User: The target is a bacterial cupin domain-containing protein: MQDSFIKLTDFDKSAIYLTDYSGFSEWERHPAGDELVHVIEGETTLVLLNDGIESKNKLLSGEFLVVPQGVWHRFESPKGLKVLTITPPPTEHSIIKPG

The starting antibody Fv, numbered sequentially along each chain, is: VH: QVQLVQSGAEVKKPGSSVKVSCKASGGLLSRQAIGWVRQAPGQGLEWVGSVSLSSGTANYARKFQGRVTITADKSSNIAYMELTSLRFEDTAVYYCARVLQLFRGGSSSSIPLGMDVWGQGTTVTVSS VL: QSALTQPPSASGSPGQSVTISCTGTYNDIEGIDFVSWYQQHAGKVPKLMIFEDSRRPSGVPDRFSGSKSGNTASLTVSGLQAEDEADYYCSSVADNKKTLVFGGGTKLTVL

Folding the sequences together gives this model.
């Protein structure tokens, strides 16, 4: 577990995280609930996967998006991103794009 | 926006060492990695190794293990590659490049996806 | 000796398509994975054309496409143009996904 994933506090049945990306995340989903994704600095393309079809959502500094419960998603942030999330545990991960 | 500028050309004798620098500037530089690739005259690309600018963690190609040291100065965003016990075969252009990374939850390491920003190259000539 | 095998040369006429292969060597457990492709014109620095097997960085035209099947990756250049004449290198992860290796390169000639 690394410094790039900093839990700030518990929040109801979720936790608030702050992290930096200059690159790409693996695919993730949160089967227990919705996730808030709020860009603090930089930008990301947040890719949501619905029935194998990618929905690309560009987020600039100050913008946010809610990732629905159970939806696979991936951050694509080669230019850099500082992001705050409110994330319900657990998180499922996949290196390979889920089917 | 990320830019990489390398130190100047070097002429070295066999058995000596060379240390090449690579300064990264521009963009958001959080968790950046710098890779080193060399190319001998008329030959292909050859991976040397990489270093994380944030953690200083380095990884080396097996061919260079024991002869190469790759380091990073986080405060200045400079990566260094030092190659020792130089041989004529080490004559090459040495490139640094920004490594695109796949970050994995729960893992201390990332997967290198490729190199999207390249330095201008540093020619190292090993000559007696 | 390179862990990735590419044909040393390839050629095509303007407007045609050319495919360059990149095959992992046979004596490892991991095979070829997380493939990237680089274009290098004579005297120039390499340029990333494909990463993560098939993704294009911003600014790379869609006539460049990458794919992977089994232990072989392919770069296809369609609608060949004179400026596509260059050396092309594949790369794959190695050593438990911690390092990279390159193929020996392919010289593409546009006739």

Advisor: Every structure, and every gain, loss or tie in binding, is a computational estimate rather than a measurement.

User: Heavy L28 touches target S22, E41, G80 and L81, heavy R31 hydrogen-bonds to S4, heavy S108 grazes Q2, and light R55 salt-bridges E54 and E76. How's binding affected by heavy L28Y, R31S and S108E with light R55Y?

Advisor: Negatively, by prediction, so the start remains the current lead. Heavy Y28 and S31 hydrogen-bond to target D20, but light Y55 trades two salt bridges for a hydrogen bond and packing at E76, one possible cost.

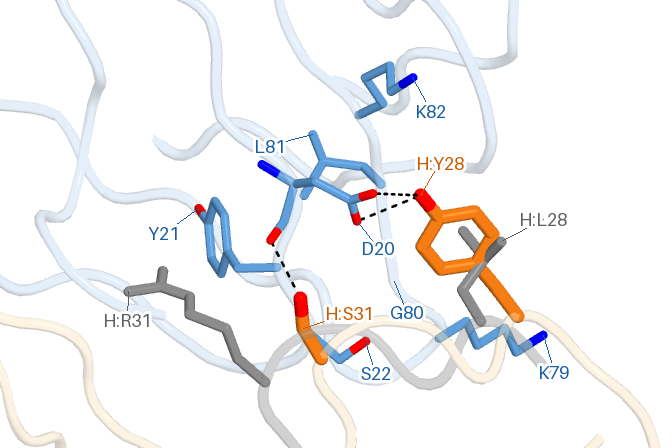
Heavy L28Y and R31S near target D20, Y21 and L81, with old side chains gray, new ones orange and the target blue. Each close-up shows one of several predicted models, with close polar atoms joined by dashes; the description keeps to bonds found in a majority of the models.

User: Heavy R104 rests on target E26 and I95, heavy L113 on F24, and light F34 on I95. Is the mutant with heavy R104H and L113N plus light F34Y a stronger binder?

Advisor: No, it's predicted to be far weaker, with no reliable bound arrangement. Polar asparagine may suit target F24 poorly, though no replacement is isolated.

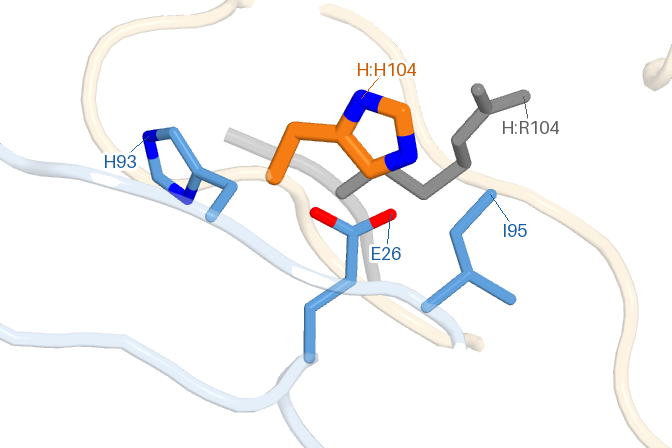
Heavy R104H beside target E26, H93 and I95.

User: Back at heavy R31 and S108, by target S4 and Q2, and light R55, by E54 and E76: is heavy R31K and S108A with light R55K stronger or weaker than the current lead?

Advisor: Neither, it's computed to be about on par and isn't adopted. Heavy K31 meets target D20, heavy A108 meets Q2, and light K55 still bridges E76. Preserving both positive charges may help.

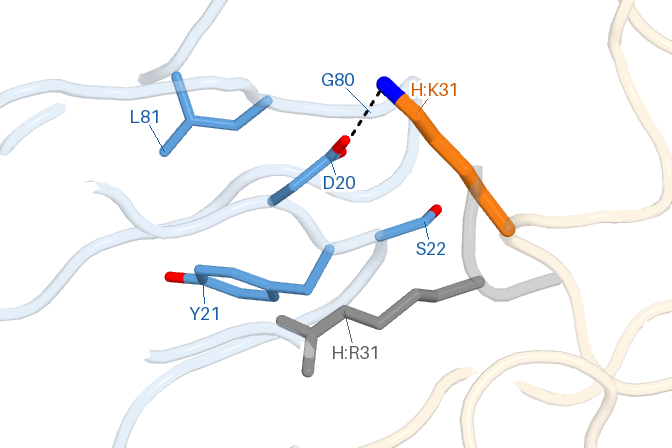
Heavy R31K near target D20, Y21 and S22, with the old binder overlaid on the new pose.

User: Heavy Q32 and S108 brush target S22 and Q2, heavy G106 has no stable partner, and heavy L113 lies against F24. Any binding penalty from heavy Q32H, G106K, S108T and L113V?

Advisor: Yes, a large predicted penalty, and no dependable pose. Valine may fall short of target F24, or losing glycine may strain the loop.

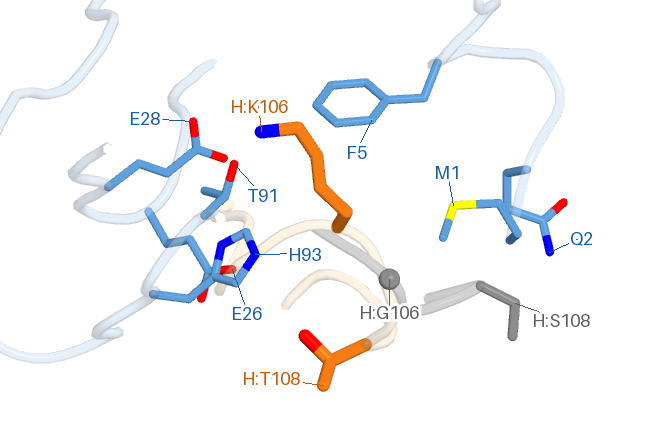
Heavy G106K and S108T overlaid on the earlier pose, near target Q2, E26 and E28.

User: Heavy L113P alone, replacing that leucine against target F24: keep or toss, binding-wise?

Advisor: Toss; modelled binding worsens sharply and the placement becomes uncertain. Leucine's fit against the ring probably matters, and proline may also distort CDR-H3.

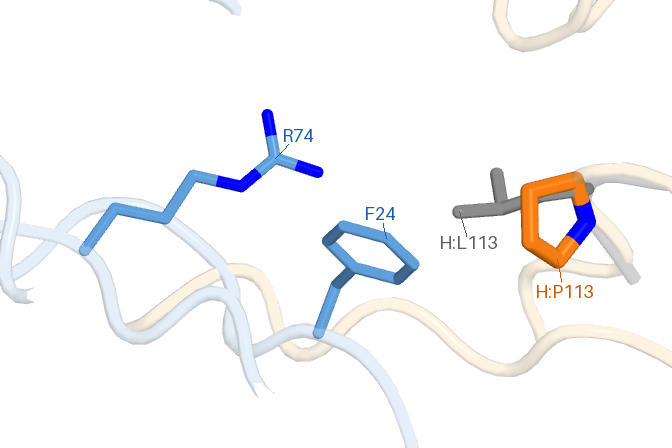
Heavy L113P overlaid on the earlier pose, near target F24 and R74.

User: Heavy L102 touches target F24 and S25, while heavy F103 contacts Y21 and pairs backbones with F24 and E26. Light F34 touches I95, and light R55 bridges E54 and E76. Should I prioritize heavy L102M and F103I with light F34Y and R55H?

Advisor: No, deprioritize it; expected binding falls steeply. Without a trustworthy pose the cause is unclear, though losing the aromatic ring at the backbone pairing is one candidate.

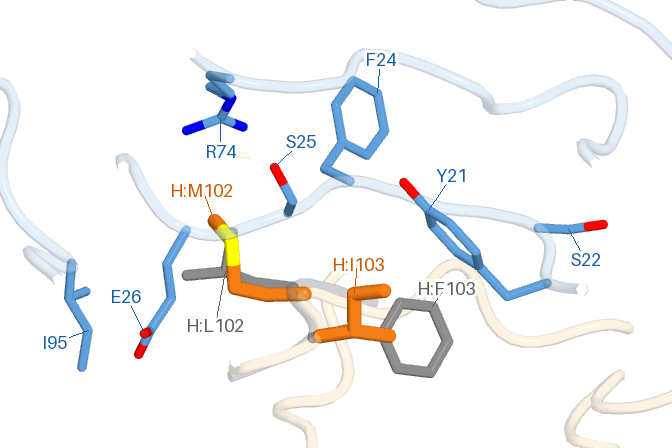
Heavy F103I and L102M near target Y21, F24 and E26.

User: Heavy L28 sits against target E41, G80 and L81, heavy I111 skims I95, and light F34 leans on I95. What do heavy L28K and I111M with light F34K do to binding?

Advisor: The prediction is strongly negative, with no settled pose. Two hydrophobic contacts become lysines, which plausibly suit target L81 and I95 badly.

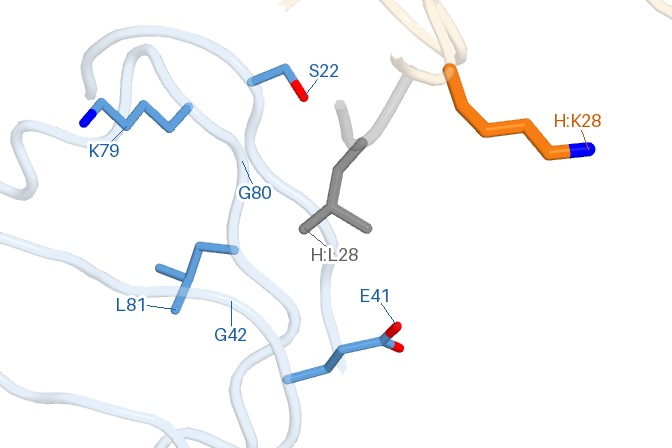
Heavy L28K overlaid on the earlier pose, near target E41, G80 and L81.

User: Heavy Q101 makes a backbone-to-backbone hydrogen bond with target F24. Is heavy Q101R a stronger binder?

Advisor: Yes, it's predicted stronger and becomes the current lead. The backbone bond persists, and heavy R31 shifts from target S4 to D20. Added positive charge may suit this acidic target, but the contacts don't clearly explain the gain.

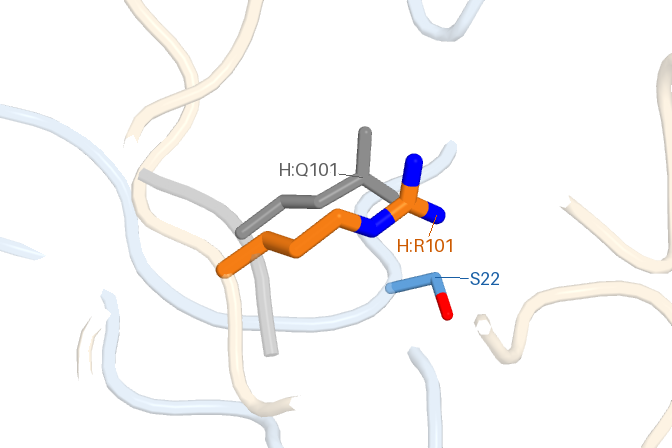
Heavy Q101R near target S22.

User: Heavy R31 now salt-bridges target D20, heavy S52 has no lasting contact, and the backbone of heavy G105 bonds to E26. Is heavy R31T, S52L and G105F stronger or weaker than the current lead?

Advisor: Stronger, as modelled, and all three carry forward. Heavy F105 nestles among target F5, T19, Y21, S25, E28 and F75, heavy T31 hydrogen-bonds to S22, and heavy R104 gains a salt bridge with E26. Heavy L52 stays clear. Filling that aromatic-rich pocket probably helps, but the credit can't be separated.

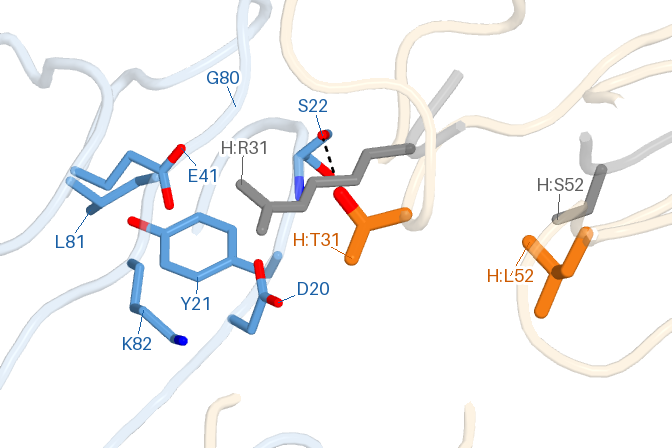
Heavy R31T and S52L, with target D20, Y21 and S22.

User: Heavy A33 and light I32, P57 and K97 have no consistent target contact. Any penalty from heavy A33V with light I32L, P57A and K97R?

Advisor: None; it's a predicted bonus, and all four join the current lead. Light R97 just reaches target I95, and heavy R101 gains a hydrogen bond to the S22 backbone. With so little direct contact, the effect may be indirect.

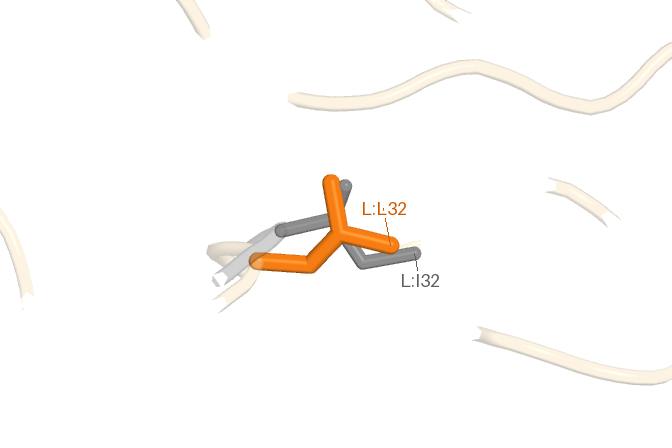
Light I32L, with no target residue close enough to draw.

User: Light E30 makes no regular contact with the target. Light E30K: keep or toss?

Advisor: Either. Computed binding is essentially unaffected, so E30 stays. Lysine makes no steady contact either, which probably explains why reversing the charge matters little.

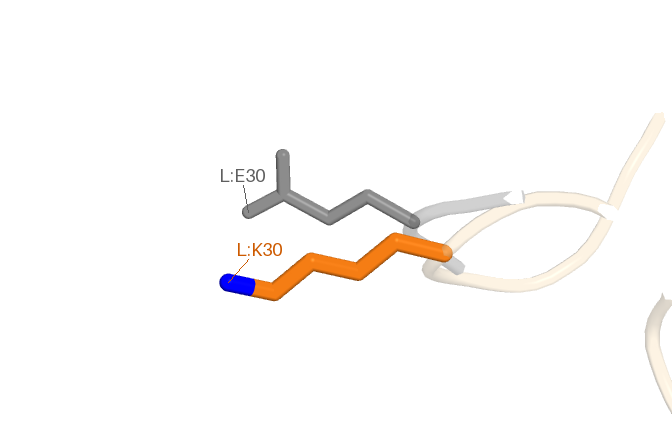
Light E30K, with no target residue nearby.

User: Light G31 is also clear of the target. Should I prioritize light G31N?

Advisor: No particular reason; predicted binding is about unchanged, and glycine stays. Asparagine finds no partner, and heavy L28 loses a backbone bond to target K79 at little apparent cost.

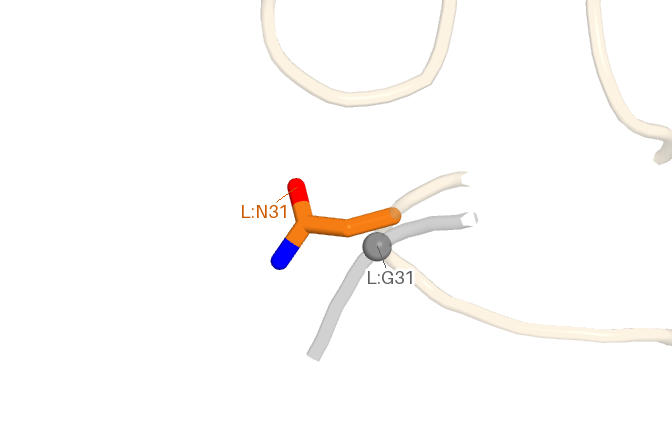
Light G31N, with no target residue in range.

User: Heavy L52 grazes target Q2 and D3, heavy L102 touches F24, E26 and I95, and light F51 lies on F24. How's binding affected by heavy L52T and L102Q with light F51L?

Advisor: Positively, in the prediction, making this the current lead. Heavy Q102 keeps touching target E26 and I95 and hydrogen-bonds to the I95 backbone. Light L51 still covers F24, heavy T52 loses contact, and heavy I111 settles onto I95. Glutamine can both pack and bond, which may contribute.

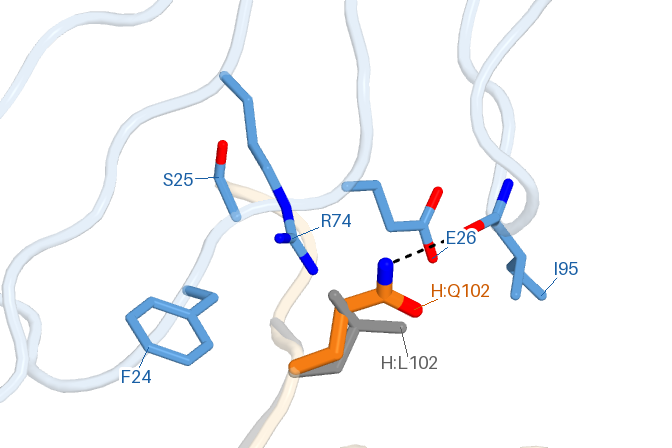
Heavy L102Q near target F24, E26 and I95.

User: Heavy S55 brushes target Q2, heavy S107 brushes D3 and Y21, and heavy I111 rests on I95. Is heavy S55T, S107G and I111V a stronger binder?

Advisor: No, it's predicted weaker and is dropped. Heavy T55 presses on target Q2, but heavy G107 and V111 lose contact, and heavy Q102 stops packing against I95. Uncovering I95 is a likely cost.

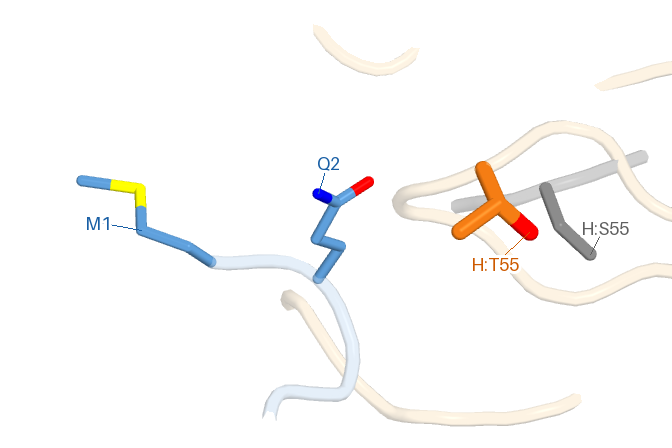
Heavy S55T near target M1 and Q2.

User: Heavy S54 touches target M1 and Q2, heavy S107 skims D3 and Y21, and heavy L113 covers F24. Is heavy S54G, S107D and L113R stronger or weaker than the current lead?

Advisor: Much weaker, as computed. Heavy G54 only grazes target M1, heavy D107 has no stable contact, and heavy R113 leaves F24, just reaching I95. Every mutant replacing heavy L113 fares badly, suggesting its packing matters, though only proline is tried alone.

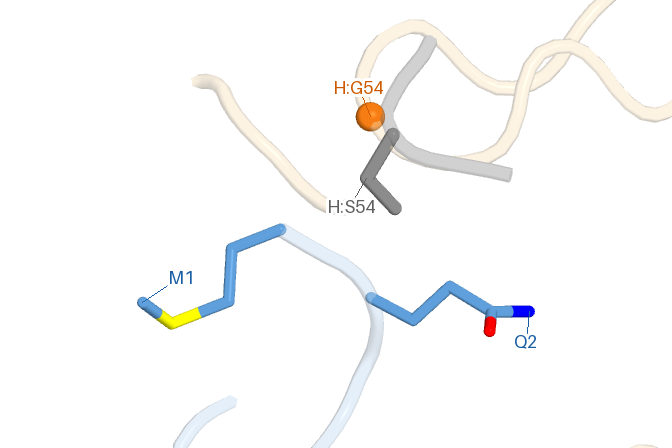
Heavy S54G near target M1 and Q2.

User: Light L51, a framework residue, sits against target F24. Any penalty from light L51K?

Advisor: Yes, a predicted penalty, so leucine stays. Lysine still touches target F24, but heavy R101 loses its bonds to D3 and S22. A charge probably suits this hydrophobic spot less well than leucine or phenylalanine.

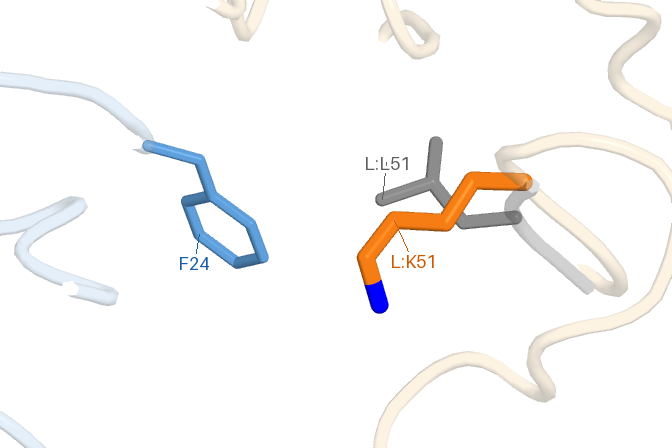
Light L51K against target F24.

User: Which design is best overall, and what does this target want?

Advisor: The current lead, predicted to bind far better than the start, carries heavy R31T, A33V, S52T, Q101R, L102Q and G105F, plus light I32L, F51L, P57A and K97R: VH: QVQLVQSGAEVKKPGSSVKVSCKASGGLLSTQVIGWVRQAPGQGLEWVGSVTLSSGTANYARKFQGRVTITADKSSNIAYMELTSLRFEDTAVYYCARVLRQFRFGSSSSIPLGMDVWGQGTTVTVSS VL: QSALTQPPSASGSPGQSVTISCTGTYNDIEGLDFVSWYQQHAGKVPKLMILEDSRRASGVPDRFSGSKSGNTASLTVSGLQAEDEADYYCSSVADNRKTLVFGGGTKLTVL

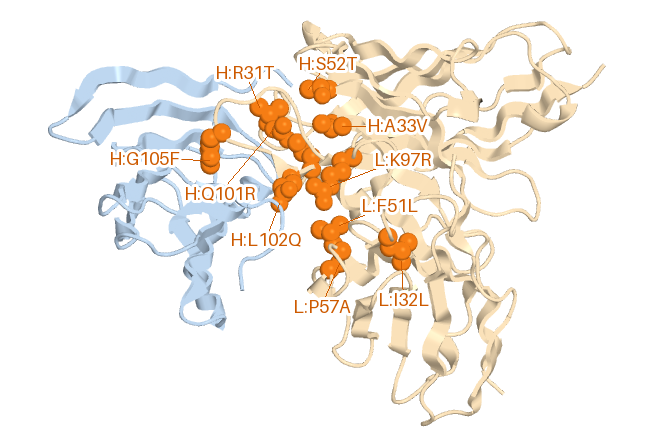
The final complex, target pale blue and binder pale orange, with side chains that differ from the start as orange spheres.

The predictions favor a CDR-H3 that pairs backbones with target F24 and E26 through heavy R101 and F103, with aromatic heavy F103 and F105 against target Y21 and its neighbors. Target F24 prefers hydrophobic cover from heavy L100, heavy L113 and light L51, as does target I95 from heavy I111 and light F34.

Around that core, they favor hydrogen bonders such as heavy T31 at target S22 and heavy Q102 at the I95 backbone. Arginines at heavy 101, heavy 104 and light 55 match target D3, E26 and E76, while light E52 matches target R74.

They argue against replacing heavy L113, putting a charge on target F24 and, less certainly, thinning the cover on target I95. Most replacements come in groups, so their individual roles remain inferences.